Engineer: The binder covers a surface of helices, strands and loops on a TRASH domain-containing protein from Pirellulaceae.

The target sequence is MLIAALLITATATSVRAQELSEHDKIHVAVQEICPISGQKLGSMGTPLKVKIGEEIVFVCCKGCLKKQVNPTHWATIHNNFAKAQGICPVMENKLSAKAKWTIVDGQIFYVCCPPCTEKIAKDPKAYMKKLDELYLASLKSAQK

The starting design, a 90-residue minibinder, is QKYEISIDVSKPLSPNYKFGIYFPVNTSEYLSNPLKEEVEKIIKEKLGDDLDFRIILRRIVEEDGEKYYIFDVFYRKNGKTYVATLEVKV

The two are predicted to dock like this:
Amino acid sequence: MLIAALLITATATSVRAQELSEHDKIHVAVQEICPISGQKLGSMGTPLKVKIGEEIVFVCCKGCLKKQVNPTHWATIHNNFAKAQGICPVMENKLSAKAKWTIVDGQIFYVCCPPCTEKIAKDPKAYMKKLDELYLASLKSAQK
Amino acid sequence: QKYEISIDVSKPLSPNYKFGIYFPVNTSEYLSNPLKEEVEKIIKEKLGDDLDFRIILRRIVEEDGEKYYIFDVFYRKNGKTYVATLEVKV
């Protein structure tokens, strides 16, 4: 009597909930809140990376994917991004409260002047690395 | 209530910037009359009549004890998308 063992190895590669990279964890920490619910990111499970307009940002849970962005929360996360950046990544001078901005590869950058936007666009990987360093330094300064 | 309103009709900050698909962000709560009428008048005056545009709240900021709403004005012209910065001192 041959028992054909059907080995369904669920090789799973369960496509698990996508884990956040170190880059993503830095950006979640800087963003702080969901632009839809206002909840602190992480309080409802692993934040979800989404594209809203031209920007890649994070939302708190799947329930937010069908809801509208709250304009006050949207403004709050952008103030958080600007504060964490602190300086122009090109000129390394302090940003004004009303600093200009550019979006490259889904990432907002604040800049002191229009020529800086072209430099970022020509080398987005280098400036993304610089931005992550600025964000991380800001997060470490906020720790006591 | 008195408002100080300015619009900076600048070239796009990035040459590769593309107007995103219409945001599901409603900013009308920050642009009620009479401010809304003044803003729309300025947009028409500076950017042109019959312009296809969207106004999105970017930031709420304070500078020197003064509060500002910073809006993006996304508009289309000659098949291209542009962004202007609209600053409202409240």

How are its variants compared?

Analyst: Each edit is made on the best design so far, the incumbent, and judged against it. Both the structures and the effects on binding are computed, not measured.

Engineer: What does I56R, in the binder's second strand, do?

Analyst: It is predicted to diminish binding. I56 only grazes target W74, while arginine lies against that ring and forms a salt bridge with target E55. New polar contacts appear elsewhere too, though binder F23 loses touch with target G53. The added contacts leave the loss unexplained.

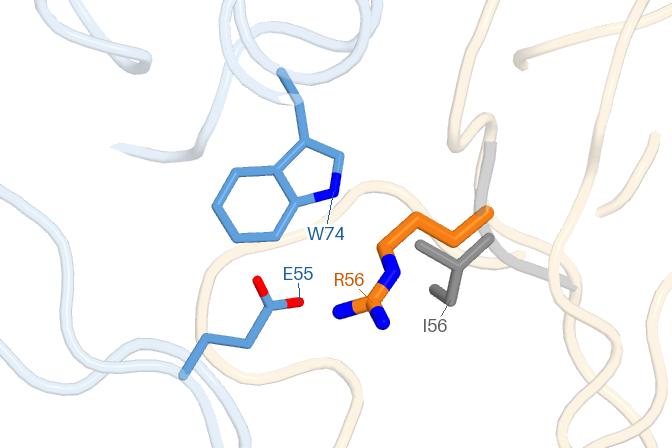
I56R with target E55 and W74, showing the old side chain in gray, the new one in orange and target residues in blue. Each close-up shows one of several predicted models, with close polar atoms joined by dashes; the text counts only contacts that most of the models share.

Engineer: And D72M, in the third strand?

Analyst: Computed binding goes down. D72 rests against target W101 and hydrogen-bonds to it. Methionine cannot make an equivalent bond and meets target W74 instead, which apparently does not compensate.

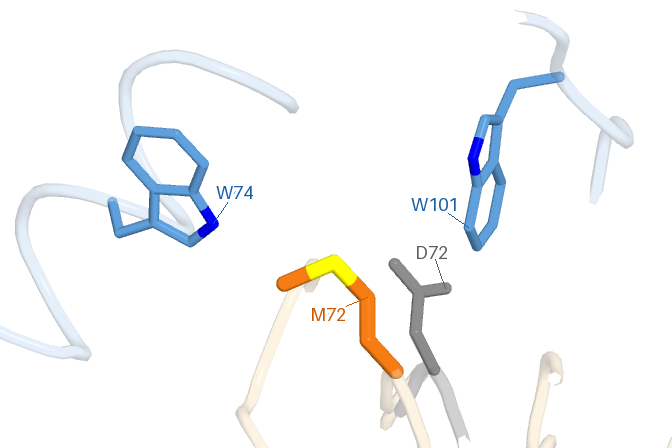
D72M with target W74 and W101.

Engineer: What about Y17D, in a binder loop?

Analyst: That is a predicted loss. The tyrosine lies against target W101 and I103. Aspartate gives up that packing and sits close to target E54, where the like charges probably repel.

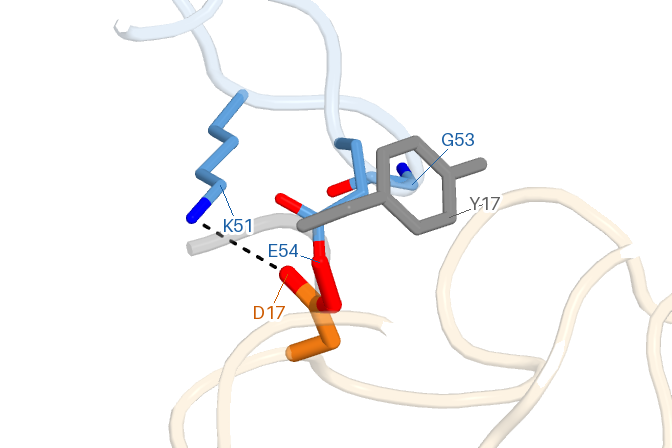
Y17D with target K51, G53 and E54, the old binder overlaid on the new pose.

Engineer: How does D72N fare?

Analyst: The calculation disfavors it. Asparagine is nearly the size of aspartate, yet it loses the hydrogen bond to target W101 and only brushes the ring. Together with the methionine result, this suggests that the charged carboxylate is the better partner for the tryptophan in this pose.

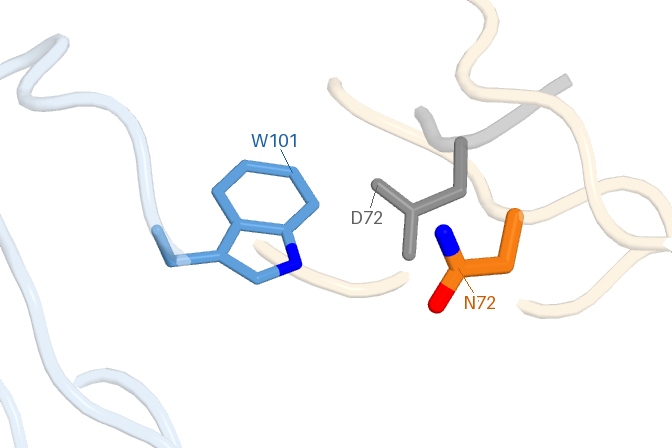
D72N with target W101.

Engineer: What happens with the loop edit T27N?

Analyst: Computed binding is essentially unchanged. Neither threonine nor asparagine holds a steady contact with the target here, and binder F23 slipping off target G53 has little apparent effect. The starting design remains the incumbent.

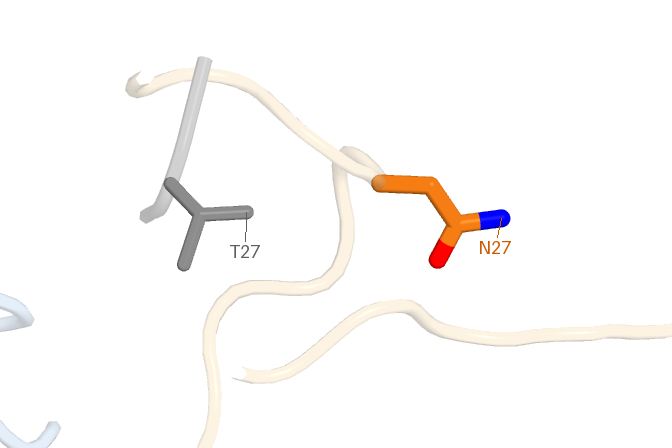
T27N with the old binder overlaid on the new pose and no target residue near enough to draw.

Engineer: And Y17F?

Analyst: This edit is predicted to boost binding, and the variant becomes the incumbent. Without the hydroxyl, the ring leaves target W101 and I103 and settles against target G53 and E54. Glycine has no side chain, so a flat ring can approach its backbone closely. Binder K11 also gains a salt bridge to target E54, and binder I21 meets target K66, so the benefit may come from the wider rearrangement.

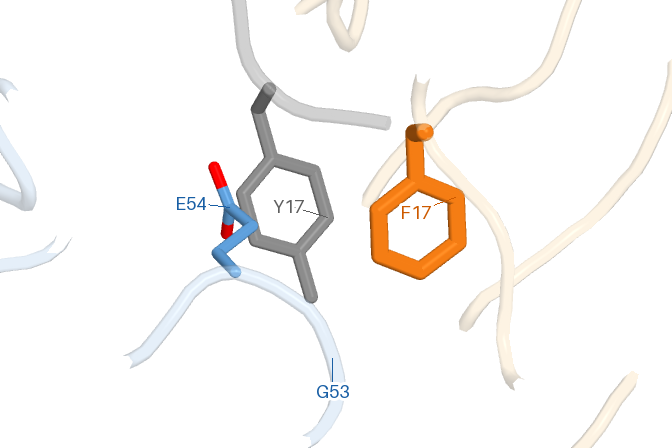
Y17F with target G53 and E54, the old binder overlaid on the new pose.

Engineer: What does the loop edit K11R do on that background?

Analyst: It brings a predicted gain, so the incumbent now carries Y17F+K11R. Lysine and arginine both form a salt bridge with target E54. Arginine's broad guanidinium group may engage the carboxylate with better geometry, although the contacts themselves do not distinguish the two.

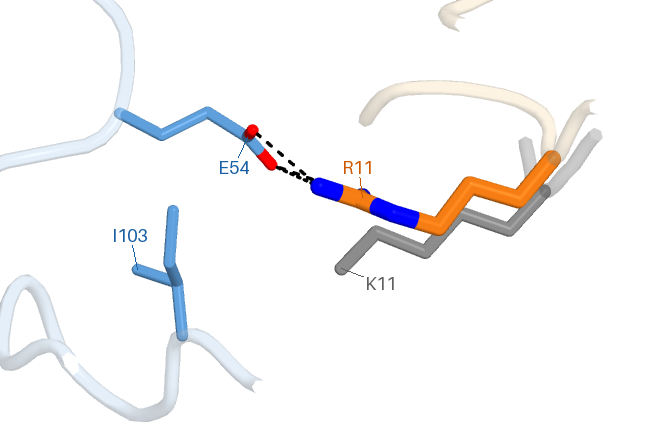
K11R with target E54 and I103.

Engineer: How about R59M, in the second strand?

Analyst: Computed binding falls. R59 lies against target H78 and Y110 and hydrogen-bonds to target N79 and the backbone of target A97. Methionine touches H78, N79 and Y110 but cannot donate hydrogen bonds. Filling the space seems insufficient at this partly polar site.

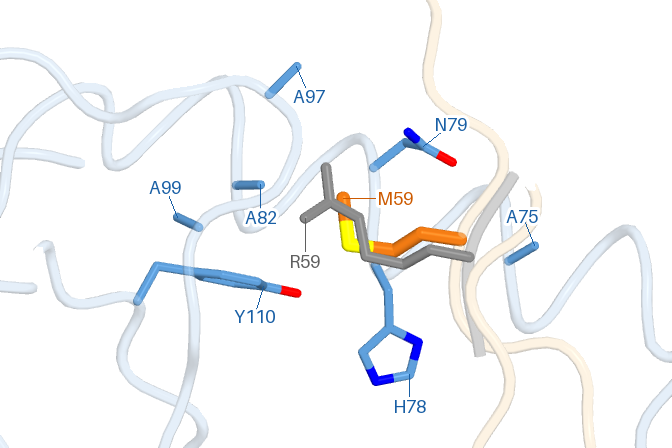
R59M with target H78, N79, A97 and Y110 among the surrounding residues.

Engineer: What is the result for F17M?

Analyst: It is disfavored by the calculation. Methionine reaches the same target residues as phenylalanine, G53 and E54. The difference may be one of shape, with a flexible chain covering this stretch less well than a rigid ring.

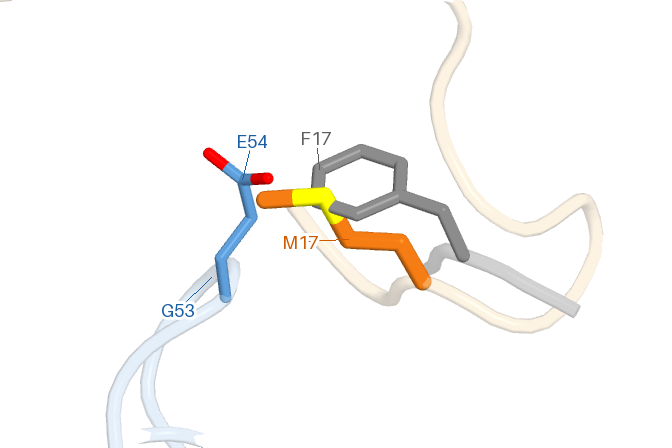
F17M with target G53 and E54.

Engineer: And next door, K18R?

Analyst: The prediction stays about level, and the incumbent stands. K18 just skims target G53, and arginine finds no lasting partner. Binder L57 loses contact with target P71, at little apparent cost. With nothing to pair with, the choice of positive side chain seems to matter little.

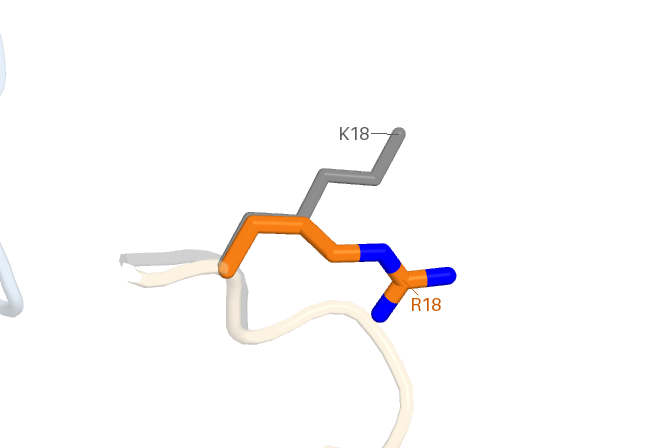
K18R, with no target residue near enough to draw.

Engineer: What does L13F do in the same loop region?

Analyst: It is predicted to diminish binding. L13 rests on target E54, and phenylalanine extends that contact to target G53. Meanwhile binder F17 loses E54 and binder F23 loses G53, though binder Y22 gains target K66. The extra ring may be competing for a patch that its neighbors already occupy.

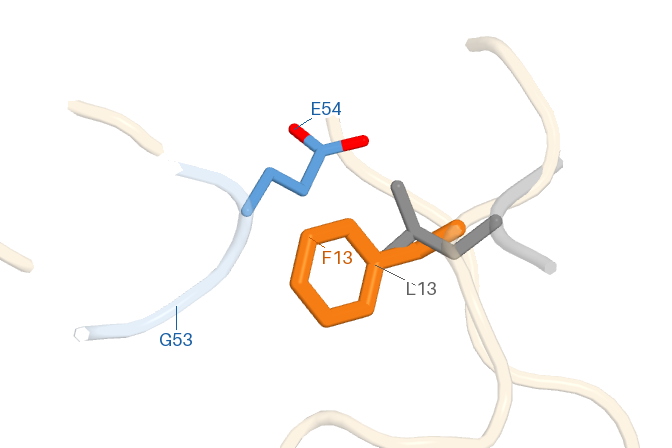
L13F with target G53 and E54.

Engineer: What about I60P, in the second strand?

Analyst: The result is a predicted loss. The backbone of I60 hydrogen-bonds to target N79, whereas proline makes only glancing contact with N79 and target A75. Proline has no backbone NH and fits poorly in many strand positions, either of which could explain the lost bond and the shifting of nearby contacts.

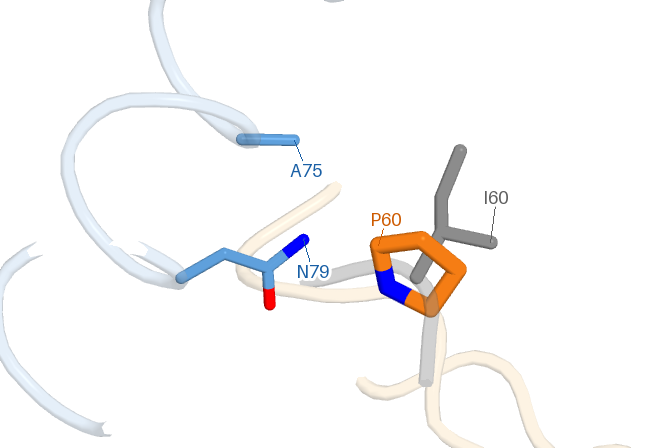
I60P with target A75 and N79.

Engineer: How does F17L compare?

Analyst: Computed binding drops sharply. Leucine still touches target G53 and E54, but binder F23 comes away from target W74 and binder L57 from target P71. A branched side chain may seat the loop differently and loosen packing further along. Hydrophobicity alone does not seem to be enough at position 17.

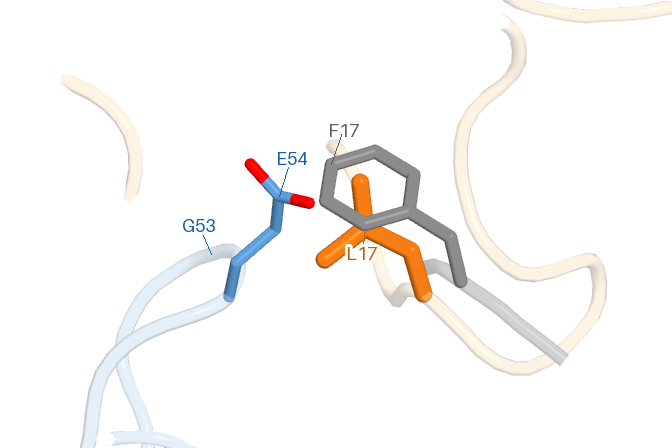
F17L with target G53 and E54.

Engineer: And R59W?

Analyst: The calculation strongly disfavors it. Tryptophan contacts target N79, A82, A99 and Y110, but makes neither of arginine's hydrogen bonds. Binder I70 and T85 also lose target W101, despite some new contacts elsewhere. The bulky ring probably shifts the binder's sheet while leaving the polar partners unserved.

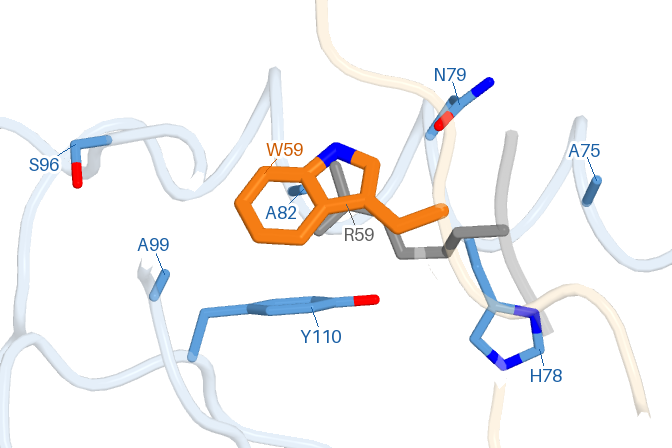
R59W with target N79, A82, A99 and Y110 among the surrounding residues.

Engineer: What does R59Y give?

Analyst: A large predicted loss. The model cannot place this variant on the target with confidence, so there are no reliable new contacts to set against arginine's. The result fits a poor tolerance for aromatic rings here, but the cause is uncertain.

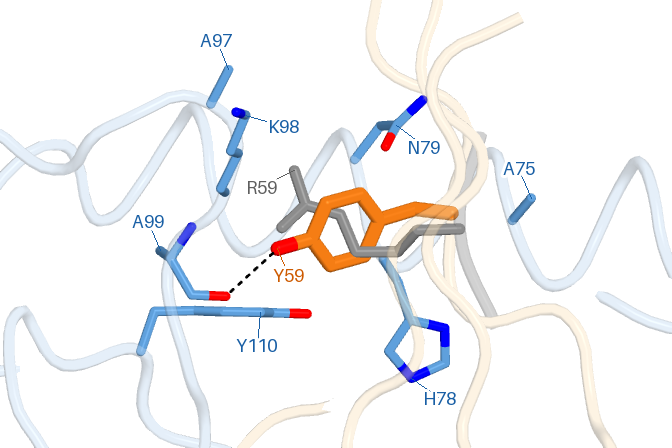
R59Y with target H78, N79, A97 and Y110 among the surrounding residues.

Engineer: And R59K?

Analyst: Computed binding goes down. Lysine keeps the hydrogen bond to the backbone of target A97, but loses the one to target N79 and the packing against target H78 and Y110. Positive charge alone appears insufficient. Arginine's reach and flat, hydrogen-bonding tip probably let it serve all these partners together.

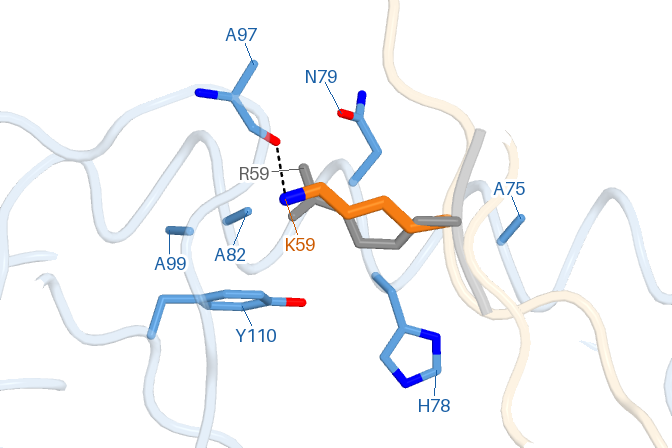
R59K with target H78, N79, A97 and Y110 among the surrounding residues.

Engineer: What about the neighboring edit R58L?

Analyst: It is predicted to diminish binding greatly. R58 forms a salt bridge with target E55, hydrogen-bonds to target H78 and leans on target W101. Leucine offers only nonpolar contact with H78 and W101, and binder R59 loses its bond to target N79 as well. R58 may therefore both anchor the strand and help position its neighbor.

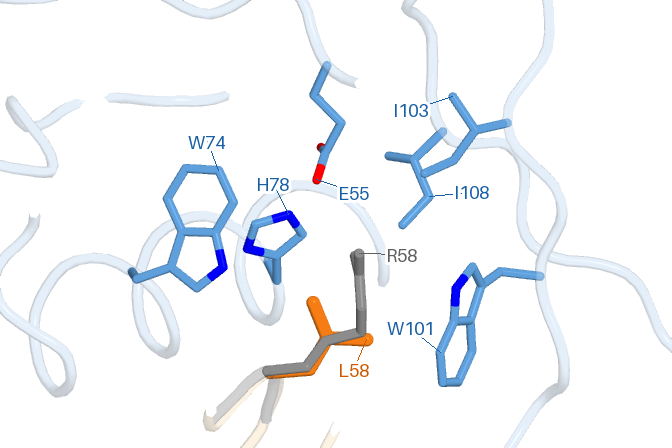
R58L with target E55, H78 and W101 among the surrounding residues.

Engineer: How does R11H fare?

Analyst: Computed binding falls steeply. Arginine's salt bridge to target E54 disappears, and histidine keeps no stable target contact, plausibly because it is shorter and mostly uncharged at neutral pH. Binder S14 picks up a backbone hydrogen bond to E54, but binder R59 loses its bond to target A97 and binder L57 leaves target P71.

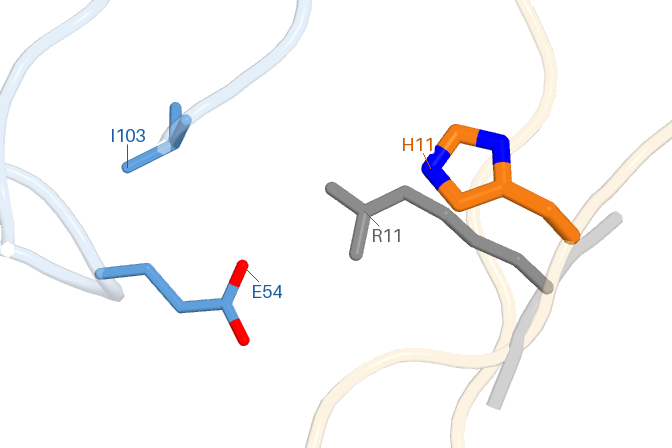
R11H with target E54 and I103.

Engineer: Which design comes out best overall?

Analyst: The one carrying Y17F+K11R. It shows a large predicted gain over the start, and its interface is modelled with confidence.

Its sequence is QKYEISIDVSRPLSPNFKFGIYFPVNTSEYLSNPLKEEVEKIIKEKLGDDLDFRIILRRIVEEDGEKYYIFDVFYRKNGKTYVATLEVKV

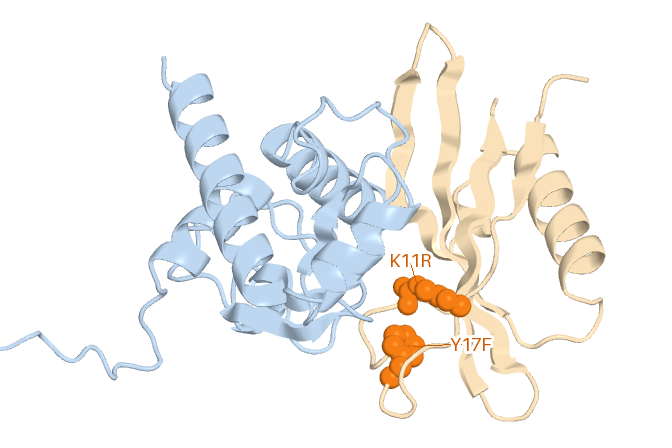
The final complex, with the target in pale blue, the binder in pale orange and the side chains changed from the start as orange spheres.

Engineer: So what does this target want from a binder?

Analyst: The predictions favor arginine at three binder positions. R11 pairs with target E54, where lysine does less well and histidine far less. R58 joins target E55, H78 and W101. R59 combines packing against target H78 and Y110 with hydrogen bonds to target N79 and the A97 backbone. Against target G53 and E54, the calculation prefers phenylalanine at binder position 17, with the smaller leucine kept at 13. It also prefers I60, with its backbone bond to target N79, and aspartate at 72, although that residue's bond to target W101 is seen in the starting pose and not the final one.

Around these, the model has binder F23 on target I52, G53 and W74, binder L57 on target P71 and A75, and binder D8 and E87 paired with target K100 and K98, though no variant edits them. The conservative swaps at binder positions 18 and 27 make little difference.

The predictions argue against a negative charge or an aliphatic chain at binder position 17, a ring at 13, arginine at 56, proline at 60, and trading the key arginines for hydrophobic or aromatic side chains.